# Substitutions in an antibody Fv against the molybdopterin synthase sulfur carrier subunit

The target is the molybdopterin synthase sulfur carrier subunit from Chloroflexota: MISINIKPFARYREIIGEKDIVMNLPEGSSVSDLITDLVNKYPYLKPIESKIVVAVNYEYQDHDHLLRSNDEVALIPPVSGGN

The starting Fv, with heavy chain (HC) and light chain (LC) each numbered sequentially: VH: EVQLVESGGGLVQPKGSLKLSCAASGFTLSNYEMNWVRQAPGKGLEWVARIYSKALGSATYYADSVKDRFTISRDDSQSMLYLQMNNLKTEDTAMYYCVRSNLIIKGDVPYEVMVYWGQGTLVTVSA VL: DIQMTQSTSSLSASLGDRVTISCRASQDISNVLNWYQQKPDGTVKVLIYYASSLHSGVPSRFSGSGSGTDYSLTISNLEQEDIATYFCQQNYSSPLTFGGGTKLEIK

Folding the sequences together gives this model.
Amino acid sequence: MISINIKPFARYREIIGEKDIVMNLPEGSSVSDLITDLVNKYPYLKPIESKIVVAVNYEYQDHDHLLRSNDEVALIPPVSGGN
Amino acid sequence: EVQLVESGGGLVQPKGSLKLSCAASGFTLSNYEMNWVRQAPGKGLEWVARIYSKALGSATYYADSVKDRFTISRDDSQSMLYLQMNNLKTEDTAMYYCVRSNLIIKGDVPYEVMVYWGQGTLVTVSA
Amino acid sequence: DIQMTQSTSSLSASLGDRVTISCRASQDISNVLNWYQQKPDGTVKVLIYYASSLHSGVPSRFSGSGSGTDYSLTISNLEQEDIATYFCQQNYSSPLTFGGGTKLEIK
Repeated sequence: MISINIKPFARYREIIGEKDIVMNLPEGSSVSDLITDLVNKYPYLKPIESKIVVAVNYEYQDHDHLLRSNDEVALIPPVSGGN
Repeated sequence: EVQLVESGGGLVQPKGSLKLSCAASGFTLSNYEMNWVRQAPGKGLEWVARIYSKALGSATYYADSVKDRFTISRDDSQSMLYLQMNNLKTEDTAMYYCVRSNLIIKGDVPYEVMVYWGQGTLVTVSA
Repeated sequence: DIQMTQSTSSLSASLGDRVTISCRASQDISNVLNWYQQKPDGTVKVLIYYASSLHSGVPSRFSGSGSGTDYSLTISNLEQEDIATYFCQQNYSSPLTFGGGTKLEIK
């Protein structure tokens, strides 16, 4: 099992209700696996599941990126006002 | 080590075109927000264009002064950022900087800070 | 567009001095303000982000303060290497805008 630290922002934080959460995943899990588990725990994420953007240790990553224990995963809101 | 090296500047006539390049090394280009920022001789800094990370759909944005004339793009396989400049005007004369932003999280807001700047390439638009 | 005004375009000070450079936004930018240093050779570095946070590797004699529309960069114990032009920049709303710059000279 690996331990992943999750930092939701904006609407993700509103849905999850926490500033920081920890989730445990099997070794070899991807960002996609993490998002699946997040949606299962927080069903209001389901409508936007495929559009969730993450930064792993402050670097944007796609959903097939493999996670390591103690990775910090930020859930980044859609681009607004950063034009 | 992060390095950004601009090229492609030069002298061009009004209404001409020029394509700037930025060779990026030491990082995965598609994972970062990239910008072009320019500085006219003796003037301040002006943001020109942005391309977001692949994760954010590689969305592009432009300053009003260059909209519909300039196009930012990147080639992830070659780790190159580009600025295609069409219908150039004398007021486009400037040093053009390639800039990588870093994602910074402070308090409740993640946002981008322009941390890495290239040395610049000079564009001169003159009849 | 949010206009960023640095009312002082040029400033002279002595080594060891404490100087303050002002930046005013045309609207509240909620501390989403950065400070950059441009050396005479054209090299640009970020000093301060989010109004008051010191970027890694920046000497502690640099500090930022302010909120709302009014922001300041303070340089204490001025050194020769601090000869540069200083720009504030808001990233609160599109388009990103910079102040006009304050050129610092050592007399």

All structures and effects on binding described here are computed predictions, not laboratory measurements.

## Design 1: HC D108Y

Q: HC D108, in CDR-H3, lies against target R13 and forms salt bridges with R13 and K19. Does the D108Y variant gain or lose affinity?

A: It loses predicted affinity, so the starting design remains the incumbent. The tyrosine hydrogen-bonds to target E14 and the backbone of A10, and HC P110 reaches target P77. These additions probably fail to repay the loss of a negative charge beside basic residues.

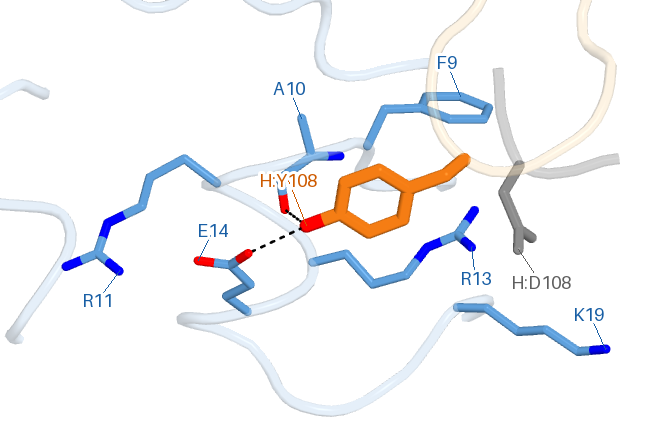
HC D108Y near target A10, R13, E14 and K19, with the old side chain gray, the new one orange and target residues blue. In every panel, a dashed line is a polar contact in that particular model; the discussion ignores those that don't recur across predictions.

## Design 2: HC Y52Q/A55I and LC S93Q

Q: In CDR-H2, HC Y52 touches target V79 and HC A55 touches target Y60. LC S93, in CDR-L3, has no lasting contact. Is the variant with HC Y52Q/A55I and LC S93Q better than the incumbent, worse, or the same?

A: Far worse, by prediction, and it is dropped. The binder can no longer be placed reliably on the target, so contacts cannot tell us which substitution is responsible.

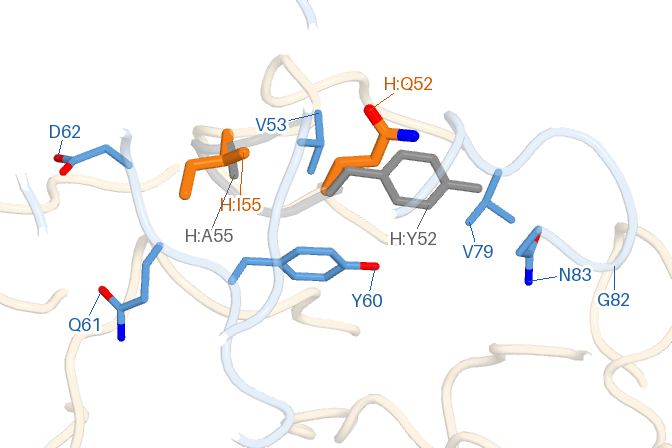
HC Y52Q/A55I with target V53, Y60, V79 and N83.

## Design 3: HC D108M/V109I

Q: HC D108 pairs with target R13 and K19, while its neighbour HC V109 only grazes target F9. Would you classify binding after D108M/V109I as increased, decreased or unchanged?

A: Greatly decreased in the prediction, and the incumbent stays. No trustworthy bound arrangement emerges. Losing the aspartate's charge is again a plausible cause, although V109I may contribute.

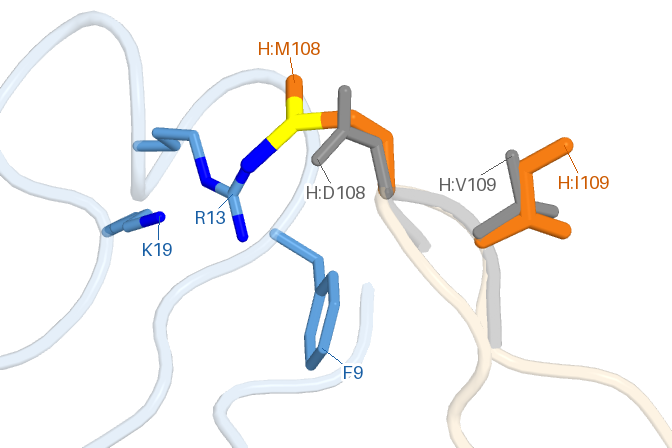
HC D108M/V109I with target F9, R13 and K19.

## Design 4: HC Y32Q

Q: HC Y32, in CDR-H1, rests against target E59. What verdict would you give Y32Q?

A: Unfavourable; predicted binding goes down, and the tyrosine stays. The binder's placement becomes uncertain. A flexible glutamine may be a poor replacement for the broad, flat surface of a ring.

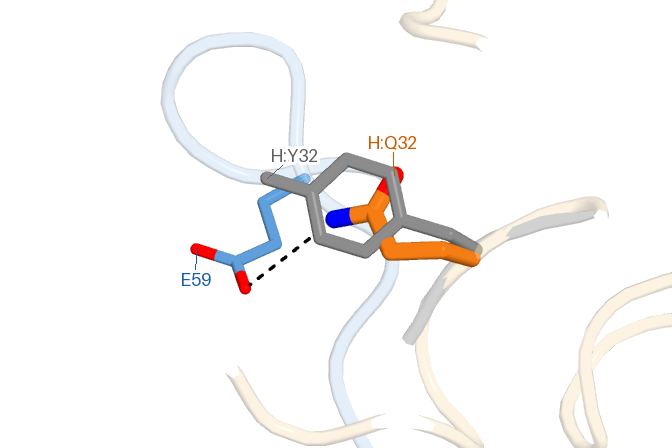
HC Y32Q beside target E59.

## Design 5: HC T28V/L56Y

Q: HC T28, in CDR-H1, brushes target E59, and HC L56, in CDR-H2, sits against target V53, Y60 and V79. Does T28V/L56Y push affinity up or down?

A: Neither direction, it seems; predicted affinity is about the same, and the incumbent stays. The valine still only brushes E59. The tyrosine keeps the leucine's partners, adds target P78 and hydrogen-bonds to the P77 backbone. Extra contacts need not bring an advantage.

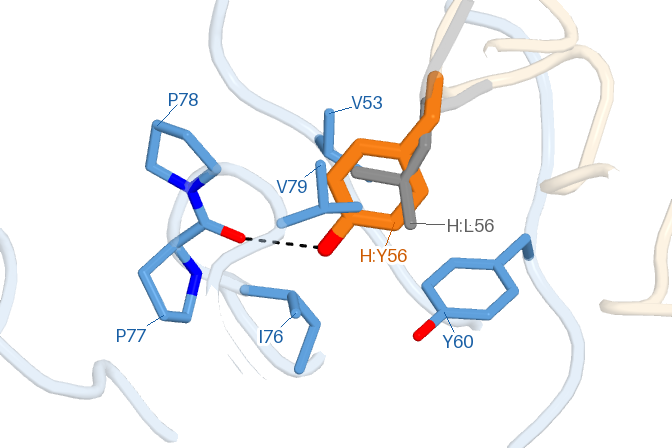
HC L56Y with target V53, Y60, P77, P78 and V79.

## Design 6: HC Y32F and LC S93K

Q: HC Y32 leans on target E59, and LC S93 has no regular partner. Is binding lower or higher after HC Y32F and LC S93K?

A: Higher, as predicted by the model, and this becomes the incumbent. The phenylalanine still meets E59, the lysine finds no lasting contact, and HC D108 stops packing against target R13. The tyrosine hydroxyl appears dispensable, but the contacts neither explain the gain nor assign it to either substitution.

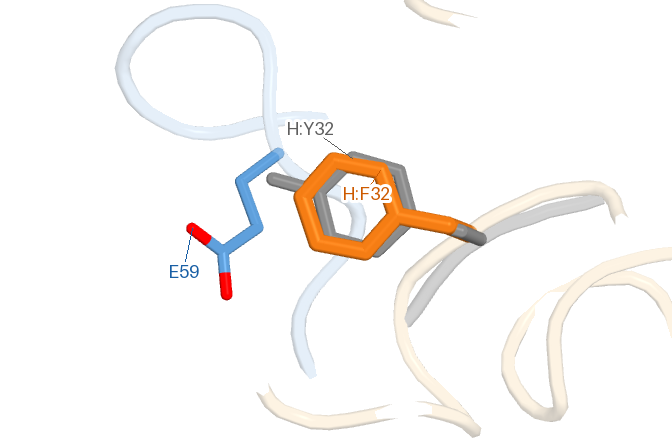
HC Y32F beside target E59.

## Design 7: HC N31S/Y52D/I105V

Q: HC N31, in CDR-H1, touches target E59 and Y60 and hydrogen-bonds to E59. HC Y52 touches target V79 and hydrogen-bonds to N83. HC I105, in CDR-H3, lies against target F9 and Y58. Does N31S/Y52D/I105V gain or lose affinity?

A: It loses a great deal of predicted affinity and is set aside. The model finds no dependable docking. Shortening contact residues in every heavy-chain CDR at once may remove too much support, but no single substitution can be blamed.

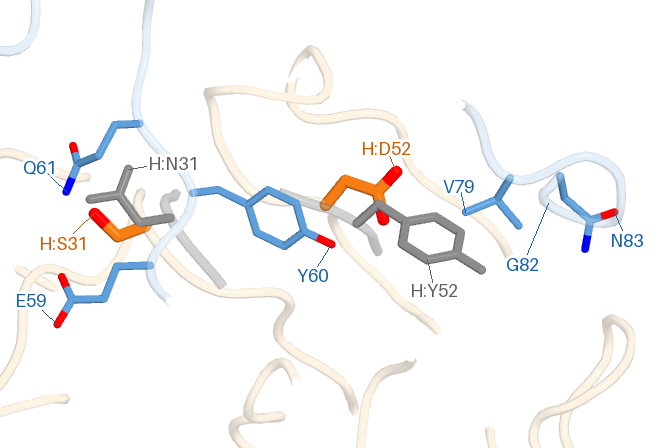
HC N31S/Y52D with target E59, Y60, V79 and N83.

## Design 8: HC R50H/A55N

Q: In CDR-H2, HC R50 skims target G82 and N83, and HC A55 meets target Y60. Is R50H/A55N better than the incumbent, worse, or the same?

A: Far worse in predicted binding, so neither substitution is kept. The histidine skims only N83. The asparagine keeps Y60 and hydrogen-bonds to target D62 and the Q61 backbone, while HC N31 gains a hydrogen bond to the target Y60 backbone. These contacts do not explain the loss.

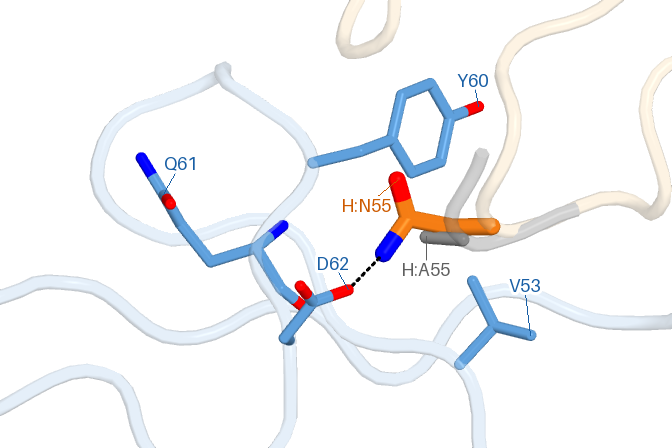
HC A55N with target V53, Y60, Q61 and D62.

## Design 9: HC S53A/P110I

Q: HC S53, in CDR-H2, touches target Y60, and HC P110, in CDR-H3, touches target F9 and I76. Is binding after S53A/P110I increased, decreased or unchanged?

A: Predicted binding is increased, and both substitutions carry forward. The alanine keeps Y60, and the isoleucine keeps F9 but not I76. Target Y60 gains contact with HC L103 and loses it with HC A55. Nonpolar side chains plausibly suit these aromatic partners, though the two effects cannot be separated.

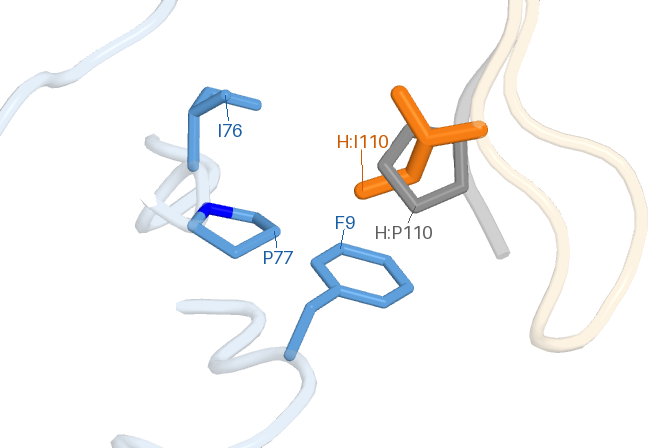
HC P110I with target F9, I76 and P77.

## Design 10: HC I105V

Q: HC I105 sits against target F9 and Y58. What is your verdict on I105V alone?

A: Favourable; modelled binding goes up, giving a new incumbent. The valine keeps both partners, HC I110 now reaches target Y58, and HC D108 again lies against target R13. Removing one carbon may let CDR-H3 settle more closely. This substitution was also part of design 7, which shows how little a group's result says about each member.

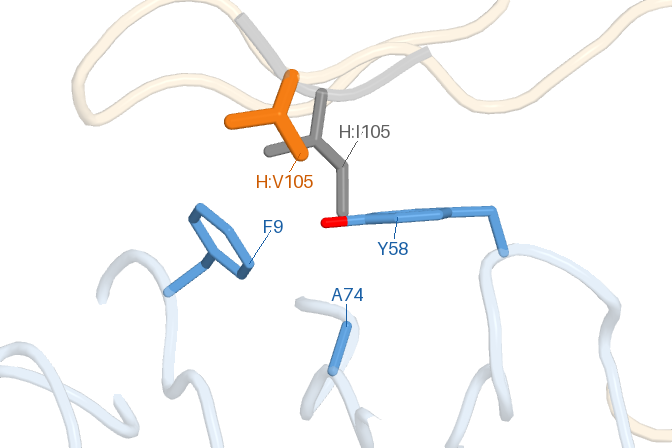
HC I105V with target F9, Y58 and A74.

## Design 11: HC F32N

Q: HC F32 rests against target E59. In your opinion, does F32N push affinity up or down?

A: Sharply down, the model predicts, and the phenylalanine stays. The asparagine replaces the packing with a hydrogen bond to E59, and HC Y52 loses contact with target N83. Together with Y32Q, this suggests that an aromatic ring serves this position better than a polar amide.

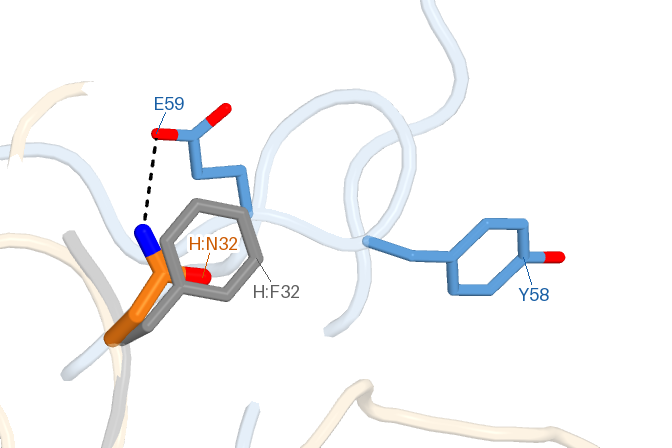
HC F32N with target Y58 and E59.

## Design 12: HC F32N/D108N

Q: HC F32 meets target E59, while HC D108 lies against target R13 and forms salt bridges with R13 and K19. Is binding lower or higher after F32N/D108N?

A: Predicted binding is much lower, and the incumbent stands. HC N32 hydrogen-bonds to target E59, while HC N31 loses its own bond there. HC N108 touches and hydrogen-bonds to target R13, but the salt bridges are gone. Because F32N alone is already very damaging, the cost of D108N is unclear.

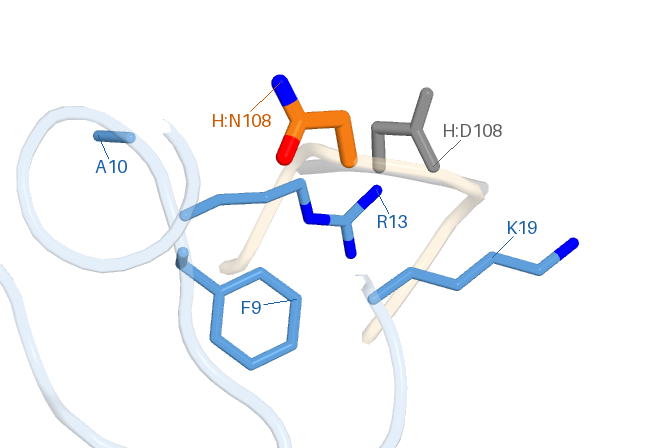
HC D108N with target F9, A10, R13 and K19.

## Design 13: HC Y52P/A53V and LC N91D

Q: HC Y52 contacts target V79 and N83, HC A53 contacts target Y60, and LC N91, in CDR-L3, grazes target N83. Does the variant with HC Y52P/A53V and LC N91D gain or lose affinity?

A: It loses heavily in predicted affinity and is discarded. The valine keeps Y60, but neither the proline nor the aspartate holds a contact. HC A55 reaches target V53, and HC N31 changes how it bonds to the target Y60 backbone. HC D108 and I110 lose their packing with target R13 and Y58, respectively. Proline may reshape CDR-H2 and shift the whole fit, although its effect is not isolated.

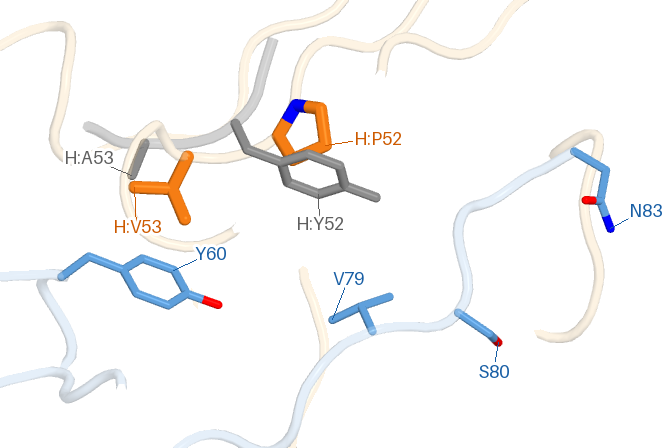
HC Y52P/A53V with target Y60, V79, S80 and N83.

## Design 14: HC S101N/V105E and LC S94K

Q: In CDR-H3, HC S101 has no stable partner and HC V105 touches target F9 and Y58. LC S94, in CDR-L3, touches target G82 and N83 and hydrogen-bonds to the G82 backbone. Is HC S101N/V105E with LC S94K better than the incumbent, worse, or the same?

A: Better in predicted binding, and all three substitutions carry forward. The glutamate keeps F9, hydrogen-bonds to Y58 and forms a salt bridge with target K7, though it sits near the like-charged target E72. The lysine lies along G82 and N83 without the hydrogen bond, and the asparagine has no stable partner.

Elsewhere, HC I110 gains target I76, HC N31 and Y52 lose their packing with target Y60 and N83, respectively, and HC D108 loses its salt bridge with target R13. The new polar contacts may outweigh these losses, but the credit belongs to the group.

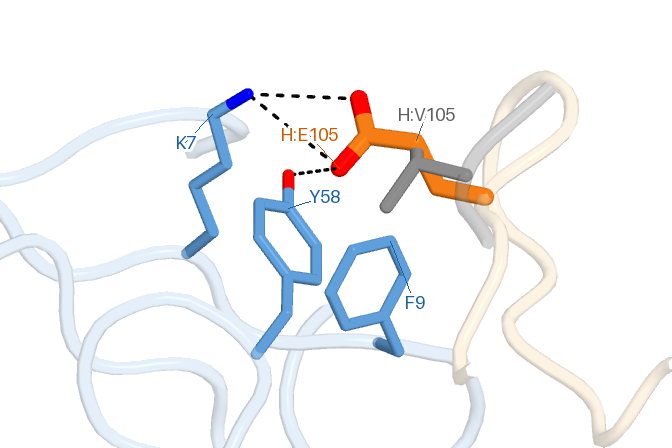
HC V105E with target K7, F9 and Y58.

## Design 15: HC E105R/I110A and LC K94S

Q: HC E105 engages target K7, F9 and Y58, close to E72. HC I110 covers target F9, Y58 and I76, and LC K94 touches target G82 and N83. How would you classify binding after HC E105R/I110A and LC K94S: increased, decreased or unchanged?

A: Greatly decreased, by prediction, and the incumbent stays. The arginine touches F9 and Y58 and pairs with E72 in place of K7. The alanine only grazes I76, and the serine holds no contact. HC L103 reaches target I76, while HC K54 and D108 gain salt bridges with target D62 and R13, respectively. Lost nonpolar packing may outweigh the new charge pairs, though any of the substitutions could contribute.

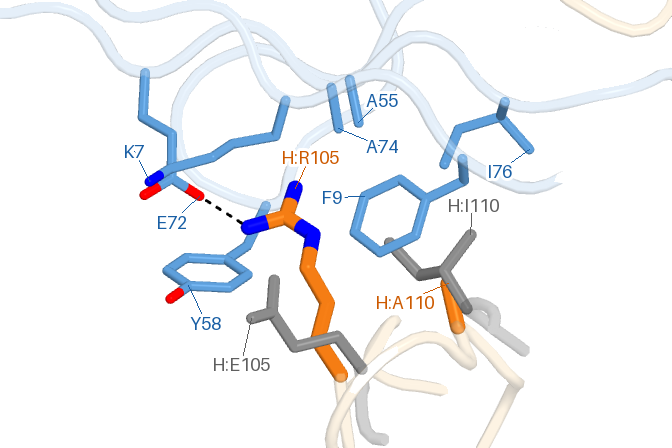
HC E105R/I110A with target K7, F9, Y58, E72 and I76.

## Design 16: HC L103V

Q: HC L103, in CDR-H3, leans on target Y60. What verdict would you give L103V?

A: Strongly unfavourable; predicted binding falls a long way, and the leucine stays. The valine touches target Y58 as well as Y60. Target Y60 gains packing with HC N31 and loses it with HC A55, and HC K54 and D108 gain salt bridges with target D62 and R13, respectively. The contacts do not readily explain so large a loss. Perhaps the shorter, beta-branched valine alters how the loop sits.

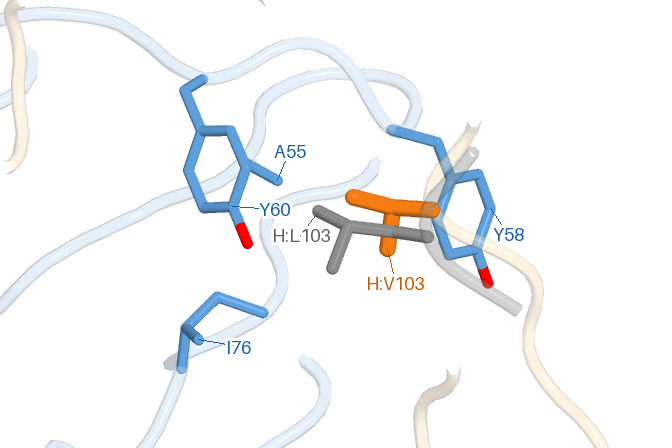
HC L103V with target A55, Y58, Y60 and I76.

## The resulting design

Design 14 is the best overall, with a confidently modelled interface and far better predicted binding than the start. It carries HC Y32F/S53A/S101N/I105E/P110I and LC S93K/S94K.

Its sequence: VH: EVQLVESGGGLVQPKGSLKLSCAASGFTLSNFEMNWVRQAPGKGLEWVARIYAKALGSATYYADSVKDRFTISRDDSQSMLYLQMNNLKTEDTAMYYCVRNNLIEKGDVIYEVMVYWGQGTLVTVSA VL: DIQMTQSTSSLSASLGDRVTISCRASQDISNVLNWYQQKPDGTVKVLIYYASSLHSGVPSRFSGSGSGTDYSLTISNLEQEDIATYFCQQNYKKPLTFGGGTKLEIK

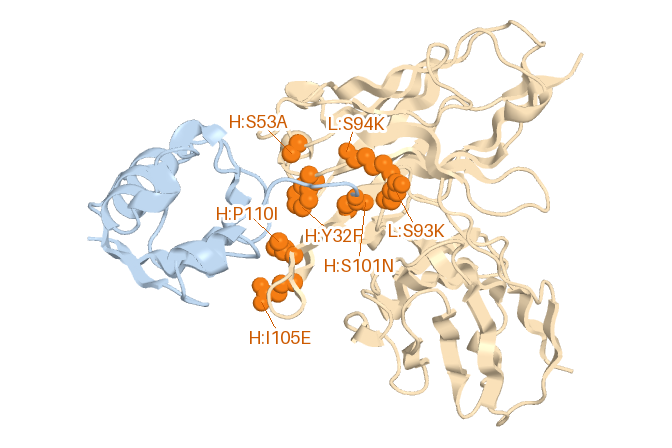
The whole final complex, with the target pale blue, the binder pale orange and side chains that differ from the start as orange spheres.

## What this target wants from a binder

The predictions favour an interface carried mostly by the heavy chain. Target Y60 is surrounded by the nonpolar HC A53, A55, L56 and L103, with hydrogen bonds from HC E112 and the HC N31 backbone. Leucine is clearly preferred to valine at HC 103. Beside target E59, the predictions favour an aromatic ring at HC 32.

Over target F9, Y58 and I76, the favoured design places a substantial hydrophobic side chain, HC I110. At HC 105, valine is preferred to isoleucine, and a glutamate that reaches target K7 belongs to the best combination. Aspartate remains the favoured choice at HC 108, near target R13, even though that salt bridge does not always persist. In the light chain, K94 meets the target's terminal G82 and N83.

The predictions argue against amides at HC 32, valine at HC 103 and tyrosine at HC 108. Less directly, they disfavour combinations that replace HC Y52, enlarge HC A55 or shrink HC I110. Extra hydrogen bonds or salt bridges alone are a poor guide to predicted affinity here, so avoid giving up existing packing merely to add them.